# Computational notebook: a three-helix minibinder against a carph-isopro domain protein

The target is a carph-isopro domain-containing protein from Bradyrhizobium elkanii; the sequence used may be one domain of it. The binder is a 92-residue minibinder.

Target sequence: MTKRLSTIEEVISELGGPKAVAELTNRTSQSAVPMWKSRQRFPASTYAVMKAALRSHGADAPDSLWNNMVEAS

Starting binder sequence: MSDDERFERFLRLALRAARIQRELARRKGNRGDEEDADALIEIVEDALRTGEVADELLDIFVRLVNNVLGGGPVDAEILRAVRRRRERRRRR

Co-folded model of the target and the binder:
Amino acid sequence: MTKRLSTIEEVISELGGPKAVAELTNRTSQSAVPMWKSRQRFPASTYAVMKAALRSHGADAPDSLWNNMVEAS
Amino acid sequence: MSDDERFERFLRLALRAARIQRELARRKGNRGDEEDADALIEIVEDALRTGEVADELLDIFVRLVNNVLGGGPVDAEILRAVRRRRERRRRR
């Protein structure tokens, strides 16, 4: 059964907290994850690695947390 | 110096700190850190332009300045001005 998360904060907590998420996404600045929380959006570049990490935790979250509208060009 | 002037000075310190982070990220080839620094720069520039900024971002800016520039640039007068501005916004 997949845990369905719905918020930025739930995803961060599930993945082990701000420091763990920063490491997962190869961010070295401590301001990255707090900024994402304030904006209520993860950077699109983190989508693949974070969705994979959530899957390994038996969890999922809406694509909208990554501003998931893929614009056709 | 007025509270608005102190707030603006604080934002300019945050802008300087974010630009240093961007340069460090570029030198390390860390595109994620560079992306985040670009976003921080845009946020601070918007705050300078509008005079409006979310409370969570103010806390981020204080941490950013301290981490990048050291604790000296954000003195007690600036911190008090930032807190007074936050309190005024919360009244609404």
């Amino acid at each position: 059964m997949t845990k369905r998360l719905s918020t930025i904060e739930e995803v961060i907590s599930e993945l082990g907290g701000p420091k763990a998420v920063a490491e997962l996404t190869n961010r070295t600045s401590q301001s990255a994850v707090p900024m994402w929380k304030s904006r209520q959006r993860f950077p699109a570049s983190t989508y693949a690695v974070m969705k994979a990490a959530l899957r390994s935790h038996g969890a999922d979250a809406p694509d909208s947390l990554w501003n998931n509208m893929v614009e056709a060009s | 110096m007025s509270d608005d002037e102190r707030f603006e000075r604080f934002l300019r310190l945050a802008l300087r700190a974010a630009r240093i982070q961007r340069e460090l990220a570029r030198r390390k080839g860390n595109r994620g850190d560079e992306e985040d620094a670009d976003a921080l720069i845009e946020i601070v520039e918007d705050a300078l332009r509008t005079g409006e900024v979310a409370d969570e971002l103010l806390d981020i800016f204080v941490r950013l300045v301290n981490n990048v520039l050291g604790g000296g640039p954000v003195d007690a007068e600036i911190l008090r001005a930032v807190r007074r501005r936050r309190e005024r916004r919360r009244r609404r």

Every structure and every binding outcome described here is a computed prediction; nothing was measured.

## The site

The target surface combines a loop, N26 to Q30, with helical residues S31, A32, P34, M35, W36, S38 and R39, plus P43 and S45 nearby. It offers positive charge at R27 and R39, a greasy patch around P34, M35 and W36, and many small polar groups.

In the starting model, binder helix 2 does much of the work. D36 and E35 form salt bridges with target R27, D33 hydrogen-bonds to T28, and A39, L40 and I43 lie against M35. The backbone of G32 hydrogen-bonds to R27, and N30, in the loop before the helix, bonds to the backbone of N26. On helix 1, Q21 bonds to S29. On helix 3, L57 meets S38 and I60 covers P34 and M35. This is the first current lead.

## D36H, L64Q

D36 sits mid-helix 2, where it pairs with target R27, hydrogen-bonds to W36 and also touches M35. L64, on helix 3, has no lasting contact. The substitutions are histidine at 36 and glutamine at 64.

The design scores below the current lead, which stays unchanged. H36 now bonds to S29 and S31 and rests on S31, A32 and M35, while Q64 also bonds to S29 and S31. The new hydrogen bonds probably do not repay the lost salt bridge, since histidine is a poor stand-in for a full negative charge beside arginine.

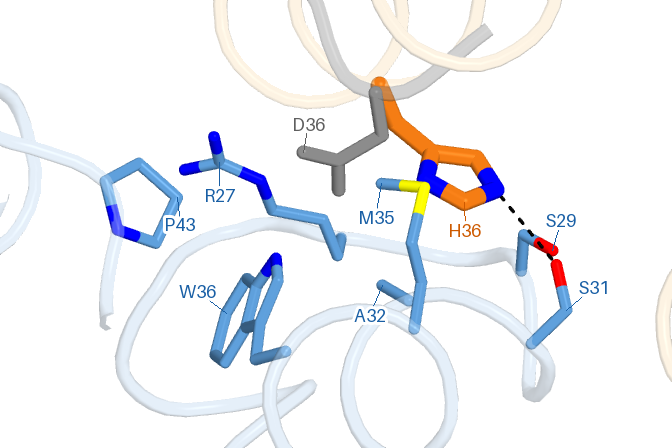
Close-up of D36H, with the old side chain gray, the new one orange and target residues R27, S29, S31, A32, M35, W36 and P43 blue. Only one of the repeated predictions is pictured each time, with dashes for its possible hydrogen bonds; some don't hold up in repeat predictions, and the text doesn't count them.

## D36E, A39L

Here D36 keeps its charge but gains length as glutamate. One turn along helix 2, A39, a small residue against target M35, becomes leucine.

The calculation strongly disfavors the pair, and the lead stands. The model gives no reliable placement for this binder, so its contacts cannot explain the drop. Both side chains are larger than those they replace, and crowding is one possible cause.

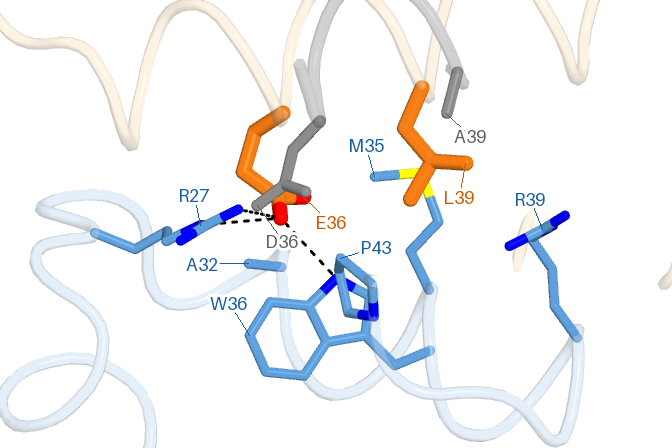
Close-up of D36E and A39L, with target residues R27, A32, M35, W36, R39 and P43.

## A47G, E56S, N67D

A47, late in helix 2, touches nothing on the target. E56, on helix 3, only grazes S38, and N67, further along that helix, only grazes Q30. They become glycine, serine and aspartate.

This design ranks higher and becomes the current lead, so all three substitutions are carried forward. S56 now hydrogen-bonds to target S38, whereas G47 and D67 make no lasting contact. A short polar side chain seems to suit S38 better than a long charged one, though the gain belongs to the trio and cannot be assigned to S56 alone.

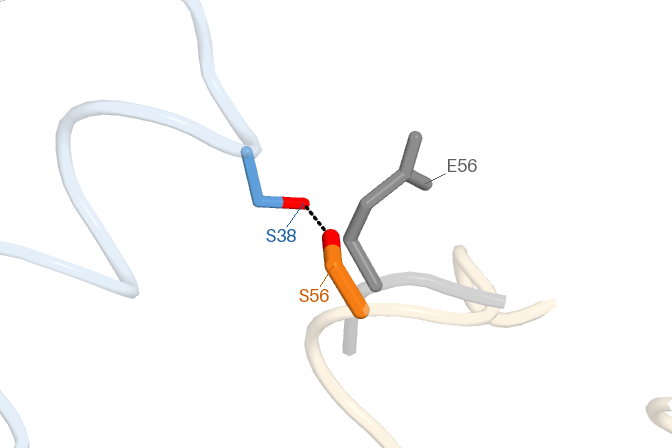
Close-up of E56S, with target residue S38.

## N30M, D36F

N30 uses its side chain to bond to the backbone of target N26, and D36 still holds R27 and W36. Methionine replaces the first and phenylalanine the second.

The result falls far below the lead, which is kept. No dependable pose emerges. Both substitutions swap a polar group for a greasy one, and phenylalanine cannot form the salt bridge with R27, a likely part of the loss.

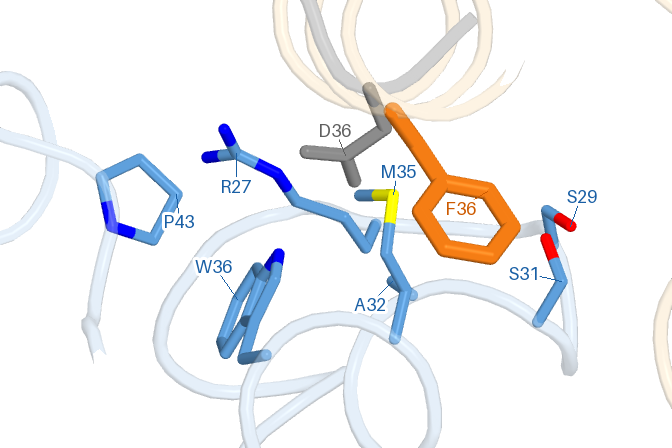
Close-up of D36F, with the variant laid onto the earlier design's pose and target residues R27, S29, S31, A32, M35, W36 and P43.

## G32A, I60A

G32, near the start of helix 2, offers its backbone to R27. I60, on helix 3, covers target P34 and M35. Both become alanine.

The pair is disfavored by the calculation, and the lead does not change. A32 now lies against N26 and R27, but A60 keeps only a glancing touch on P34. Alanine is probably too small to fill the space that isoleucine occupied over the greasy patch.

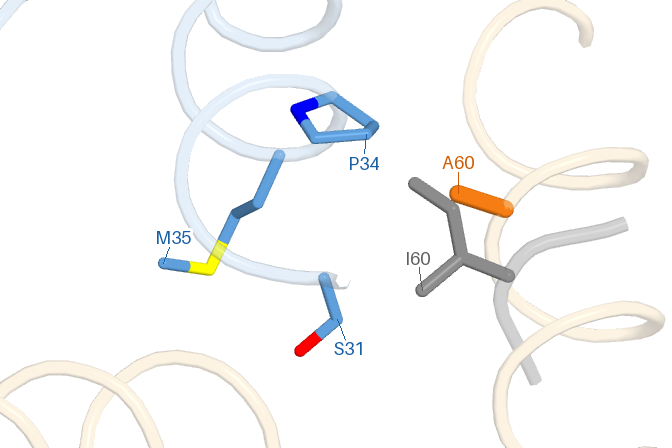
Close-up of I60A, with target residues S31, P34 and M35.

## G32N, D33K

Neighbors change together: G32, with its backbone bond to R27, becomes asparagine, and D33, whose side chain bonds to T28, becomes lysine.

The design scores far below the lead and is set aside. Its predicted pose is unreliable. Lysine places a positive charge near target R27, where an acid had been, and repulsion there may contribute.

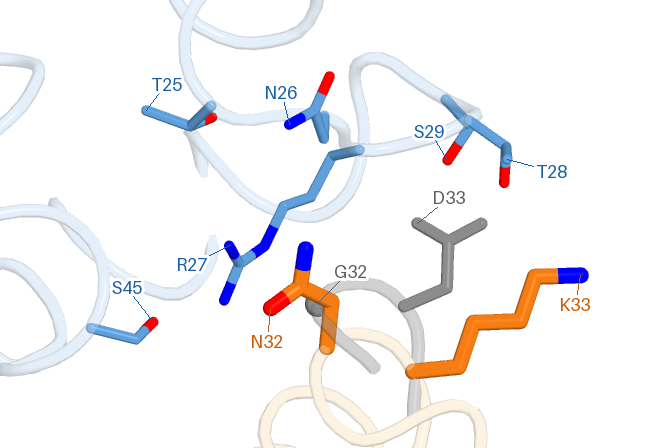
Close-up of G32N and D33K, with target residues T25, N26, R27, T28, S29 and S45.

## G32D, I43D

Now G32 becomes aspartate, and so does I43, a helix 2 residue lightly touching target M35 and R39.

On paper the new contacts look attractive: D32 forms a salt bridge with R27 and a hydrogen bond with N26, and D43 forms a salt bridge with R39. Even so, the design ranks lower, and the lead stays. L57 also loses its contact with S38. Added charge pairs evidently do not guarantee a better prediction; the cost of burying polar groups may offset them.

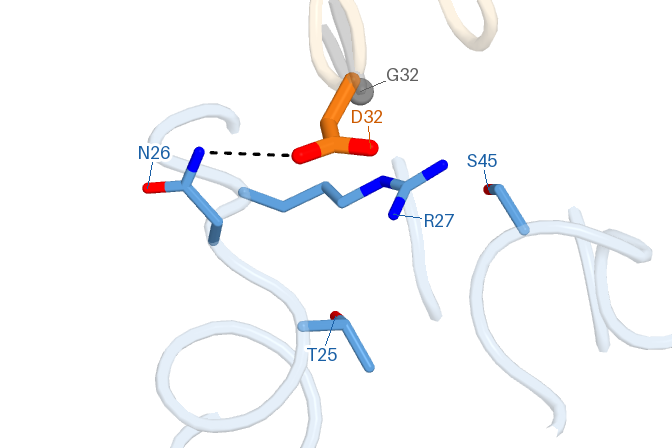
Close-up of G32D, with target residues T25, N26, R27 and S45.

## G32L, A39V

Leucine replaces G32, and valine replaces A39, which sits against M35.

The calculation strongly disfavors this design, so neither substitution is kept. V39 does widen its contact to include R39, and L32 rests on R27, but D36 loses its hydrogen bond to W36. The bulk of leucine at a glycine position may disturb this part of the helix, although the pair does not separate the two effects.

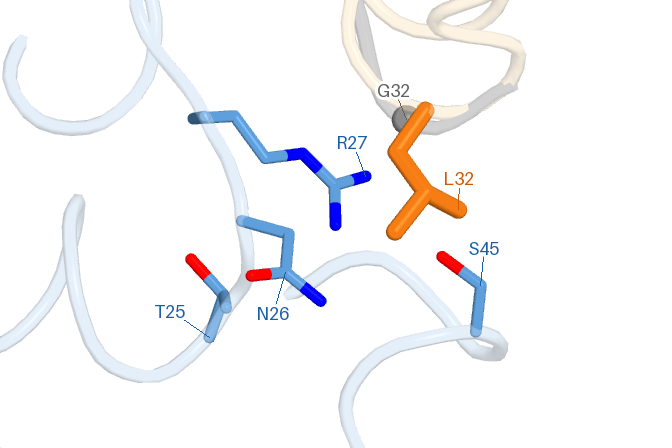
Close-up of G32L, with target residues T25, N26, R27 and S45.

## E35S, E42M, I43M

E35 forms a salt bridge with R27 and a hydrogen bond with S45. E42 touches nothing on the target, and I43 brushes M35 and R39. They become serine, methionine and methionine.

The trio lands far below the lead, which remains in place. M43 makes firmer contact with M35 and R39, M42 makes none, and S35 loses everything E35 held. Serine is short and uncharged, so the missing salt bridge is a plausible main cost.

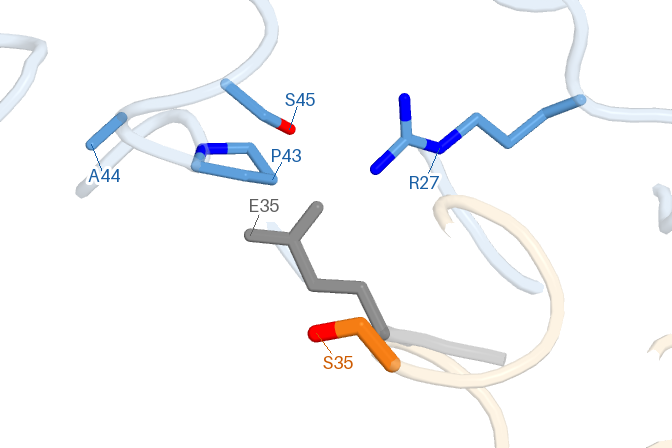
Close-up of E35S, with target residues R27, P43, A44 and S45.

## A39V, I60V

Valine enters at two places: at A39, against M35 from helix 2, and at I60, against P34 and M35 from helix 3.

This design scores above the lead and replaces it, and both valines are carried forward. V39 reaches R39 as well as M35, while V60 keeps both of its contacts. D33 gains a bond to the backbone of S29 and S56 rests more fully on S38, though D36 no longer lies against R27. One side chain grows and the other shrinks slightly, which may fit the greasy patch better; the two effects are not separated.

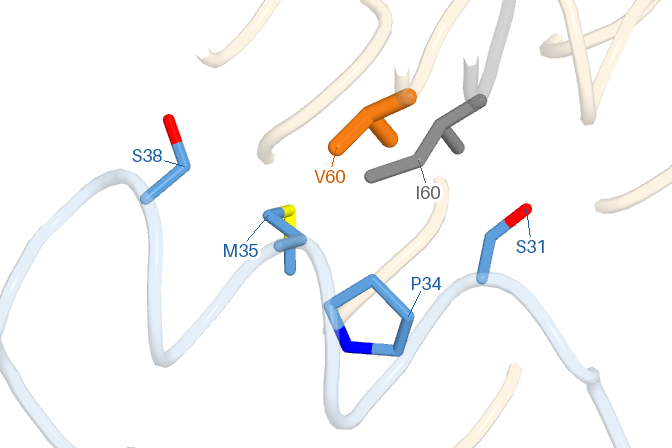
Close-up of I60V, with target residues S31, P34, M35 and S38.

## L40I, S56I

L40, on helix 2, lies against M35. S56 hydrogen-bonds to S38 and rests on it. Both become isoleucine.

The pair ranks lower, and the lead holds. I40 keeps its contact with M35. I56 still covers S38, but only its backbone now bonds there. Isoleucine has no polar side-chain group to offer a serine, a probable part of the loss.

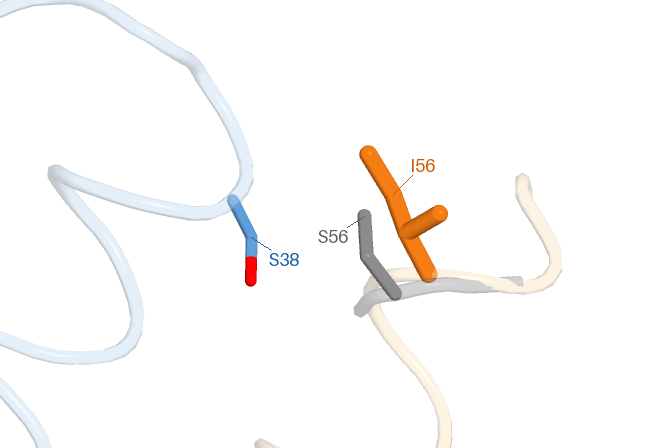
Close-up of S56I, with target residue S38.

## N30S, G32Q, V60T

Three contact positions change: N30, bonded to the backbone of N26; G32, whose backbone bonds to R27; and V60, set against P34 and M35. They become serine, glutamine and threonine.

The outcome is a large drop, and the lead is retained. With no trustworthy pose, the contacts cannot say which substitution matters most. Threonine does put a polar group where the target is greasy, which may hurt.

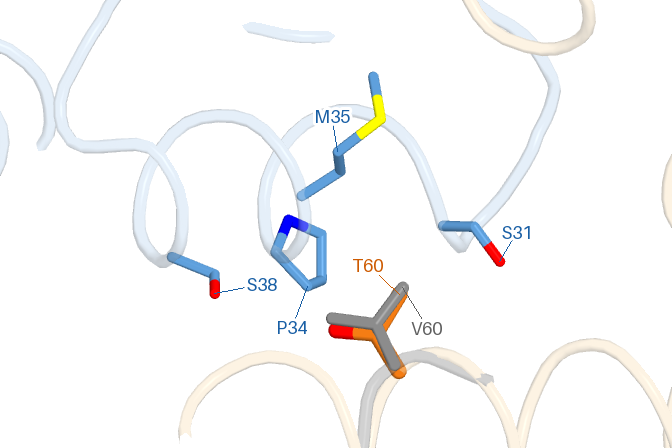
Close-up of V60T, with the variant laid onto the earlier design's pose and target residues S31, P34, M35 and S38.

## L57Y, V60M

On helix 3, L57 against S38 becomes tyrosine, and V60 against P34 and M35 becomes methionine.

The design falls far below the lead, which stays. Yet Y57 touches both S38 and R39, and M60 keeps P34 and M35. The contacts do not account for the drop; strain from fitting two longer side chains is only a possibility.

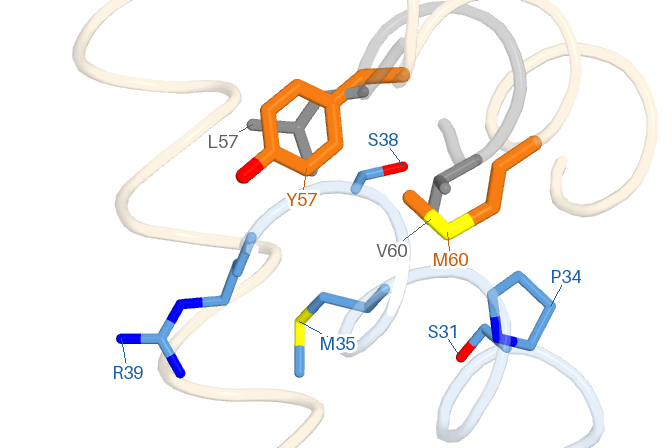
Close-up of V60M and L57Y, with target residues S31, P34, M35, S38 and R39.

## N30T, D33Y, V39M

N30 bonds to the backbone of N26, D33 bonds to T28 and to the backbone of T28 and S29, and V39 touches M35 and R39. Threonine, tyrosine and methionine take their places.

The calculation strongly disfavors the trio, leaving the lead as it was. The binder settles in a shifted position. T30 loses its contact, Y33 keeps its bonds to T28 but not S29, and M39 adds W36. Elsewhere, V60 loses M35 and S56 no longer rests on S38. The larger side chains may push the binder off its earlier fit.

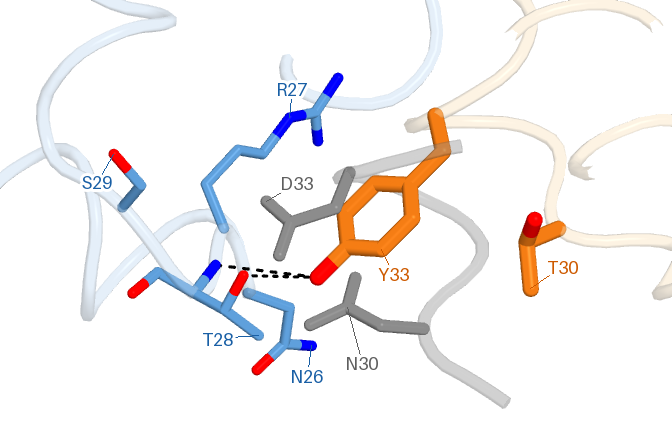
Close-up of D33Y and N30T, with target residues N26, R27, T28 and S29.

## N66R, D67E

Near the end of helix 3, N66 makes no lasting contact and D67 only skims Q30. They become arginine and glutamate.

The pair is favored by the calculation and becomes the current lead, with both substitutions carried forward. E67 bonds to S29 and to the backbone of Q30, and L64 now rests on S31. D33 gives up its bond to the backbone of S29. Glutamate is longer than aspartate, which probably lets its acid group reach the loop. R66 touches nothing, so its share is unclear.

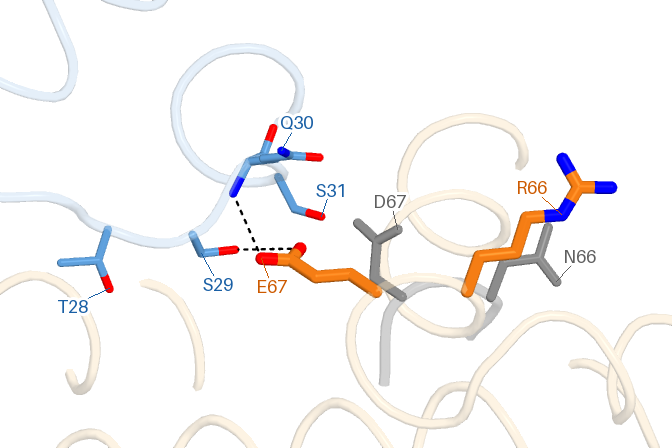
Close-up of D67E and N66R, with target residues T28, S29, Q30 and S31.

## G32A, V39A, R63Y

G32 now lightly touches R27, V39 covers M35 and R39, and R63, on helix 3, lies along Q30 and P34. The first two become alanine and the third tyrosine.

This design scores below the lead, which is unchanged. A32 rests on N26 and R27, A39 keeps M35 but loses R39, and Y63 bonds to Q30 but leaves P34. L64 also loses S31. The smaller side chain at 39 plausibly gives up useful contact, though three changes are mixed here.

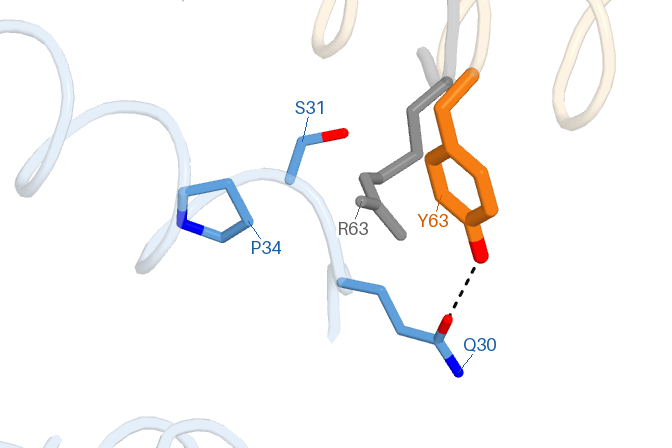
Close-up of R63Y, with target residues Q30, S31 and P34.

## The final design

The overall best is the design that introduced N66R and D67E. Relative to the start it carries A47G, E56S, A39V, I60V, N66R and N67E, and it is predicted to rank far higher, with a confidently modelled interface.

Final binder sequence: MSDDERFERFLRLALRAARIQRELARRKGNRGDEEDADVLIEIVEDGLRTGEVADSLLDVFVRLVREVLGGGPVDAEILRAVRRRRERRRRR

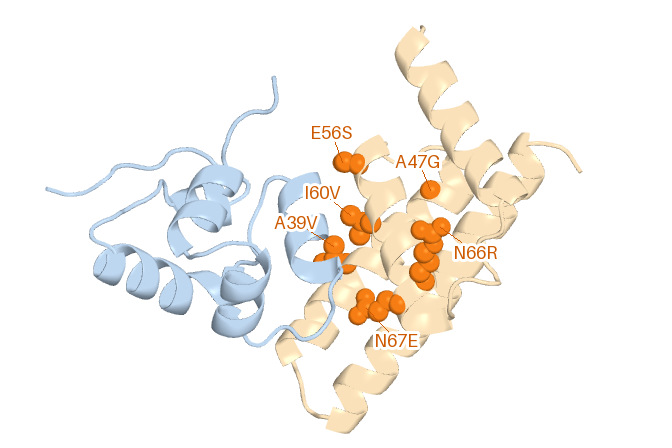
The whole final complex, with the target pale blue, the binder pale orange and the side chains that differ from the start shown as orange spheres.

## What this target wants from a binder

The predictions favor acids on helix 2 facing R27. D36 and E35 both form salt bridges there, and every design that replaces either one scores lower. Even glutamate at 36 fares badly, though always alongside another change. D33 serves T28, and neither lysine nor tyrosine is tolerated in the combinations tried. N30 is best left as asparagine, which holds the backbone of N26.

Position 32 favors glycine: alanine, asparagine, aspartate, leucine and glutamine all appear only in lower-ranked designs, but never alone.

Around P34 and M35, the predictions favor greasy side chains of moderate size. Valine at 39 and 60 arrives in a favored pair, while alanine, threonine and methionine at 60 all accompany losses. At 39, leucine and methionine also appear only in losing combinations. L40 and L57 are best kept.

On helix 3, a small polar residue suits position 56, beside S38, and a glutamate at 67 suits the S29 and Q30 loop. R63, along Q30 and P34, is better kept than exchanged for tyrosine, as far as one mixed design can show.

What to avoid is losing the charge opposite R27, adding bulk at position 32, or counting contacts as proof: several designs gain contacts and still rank lower.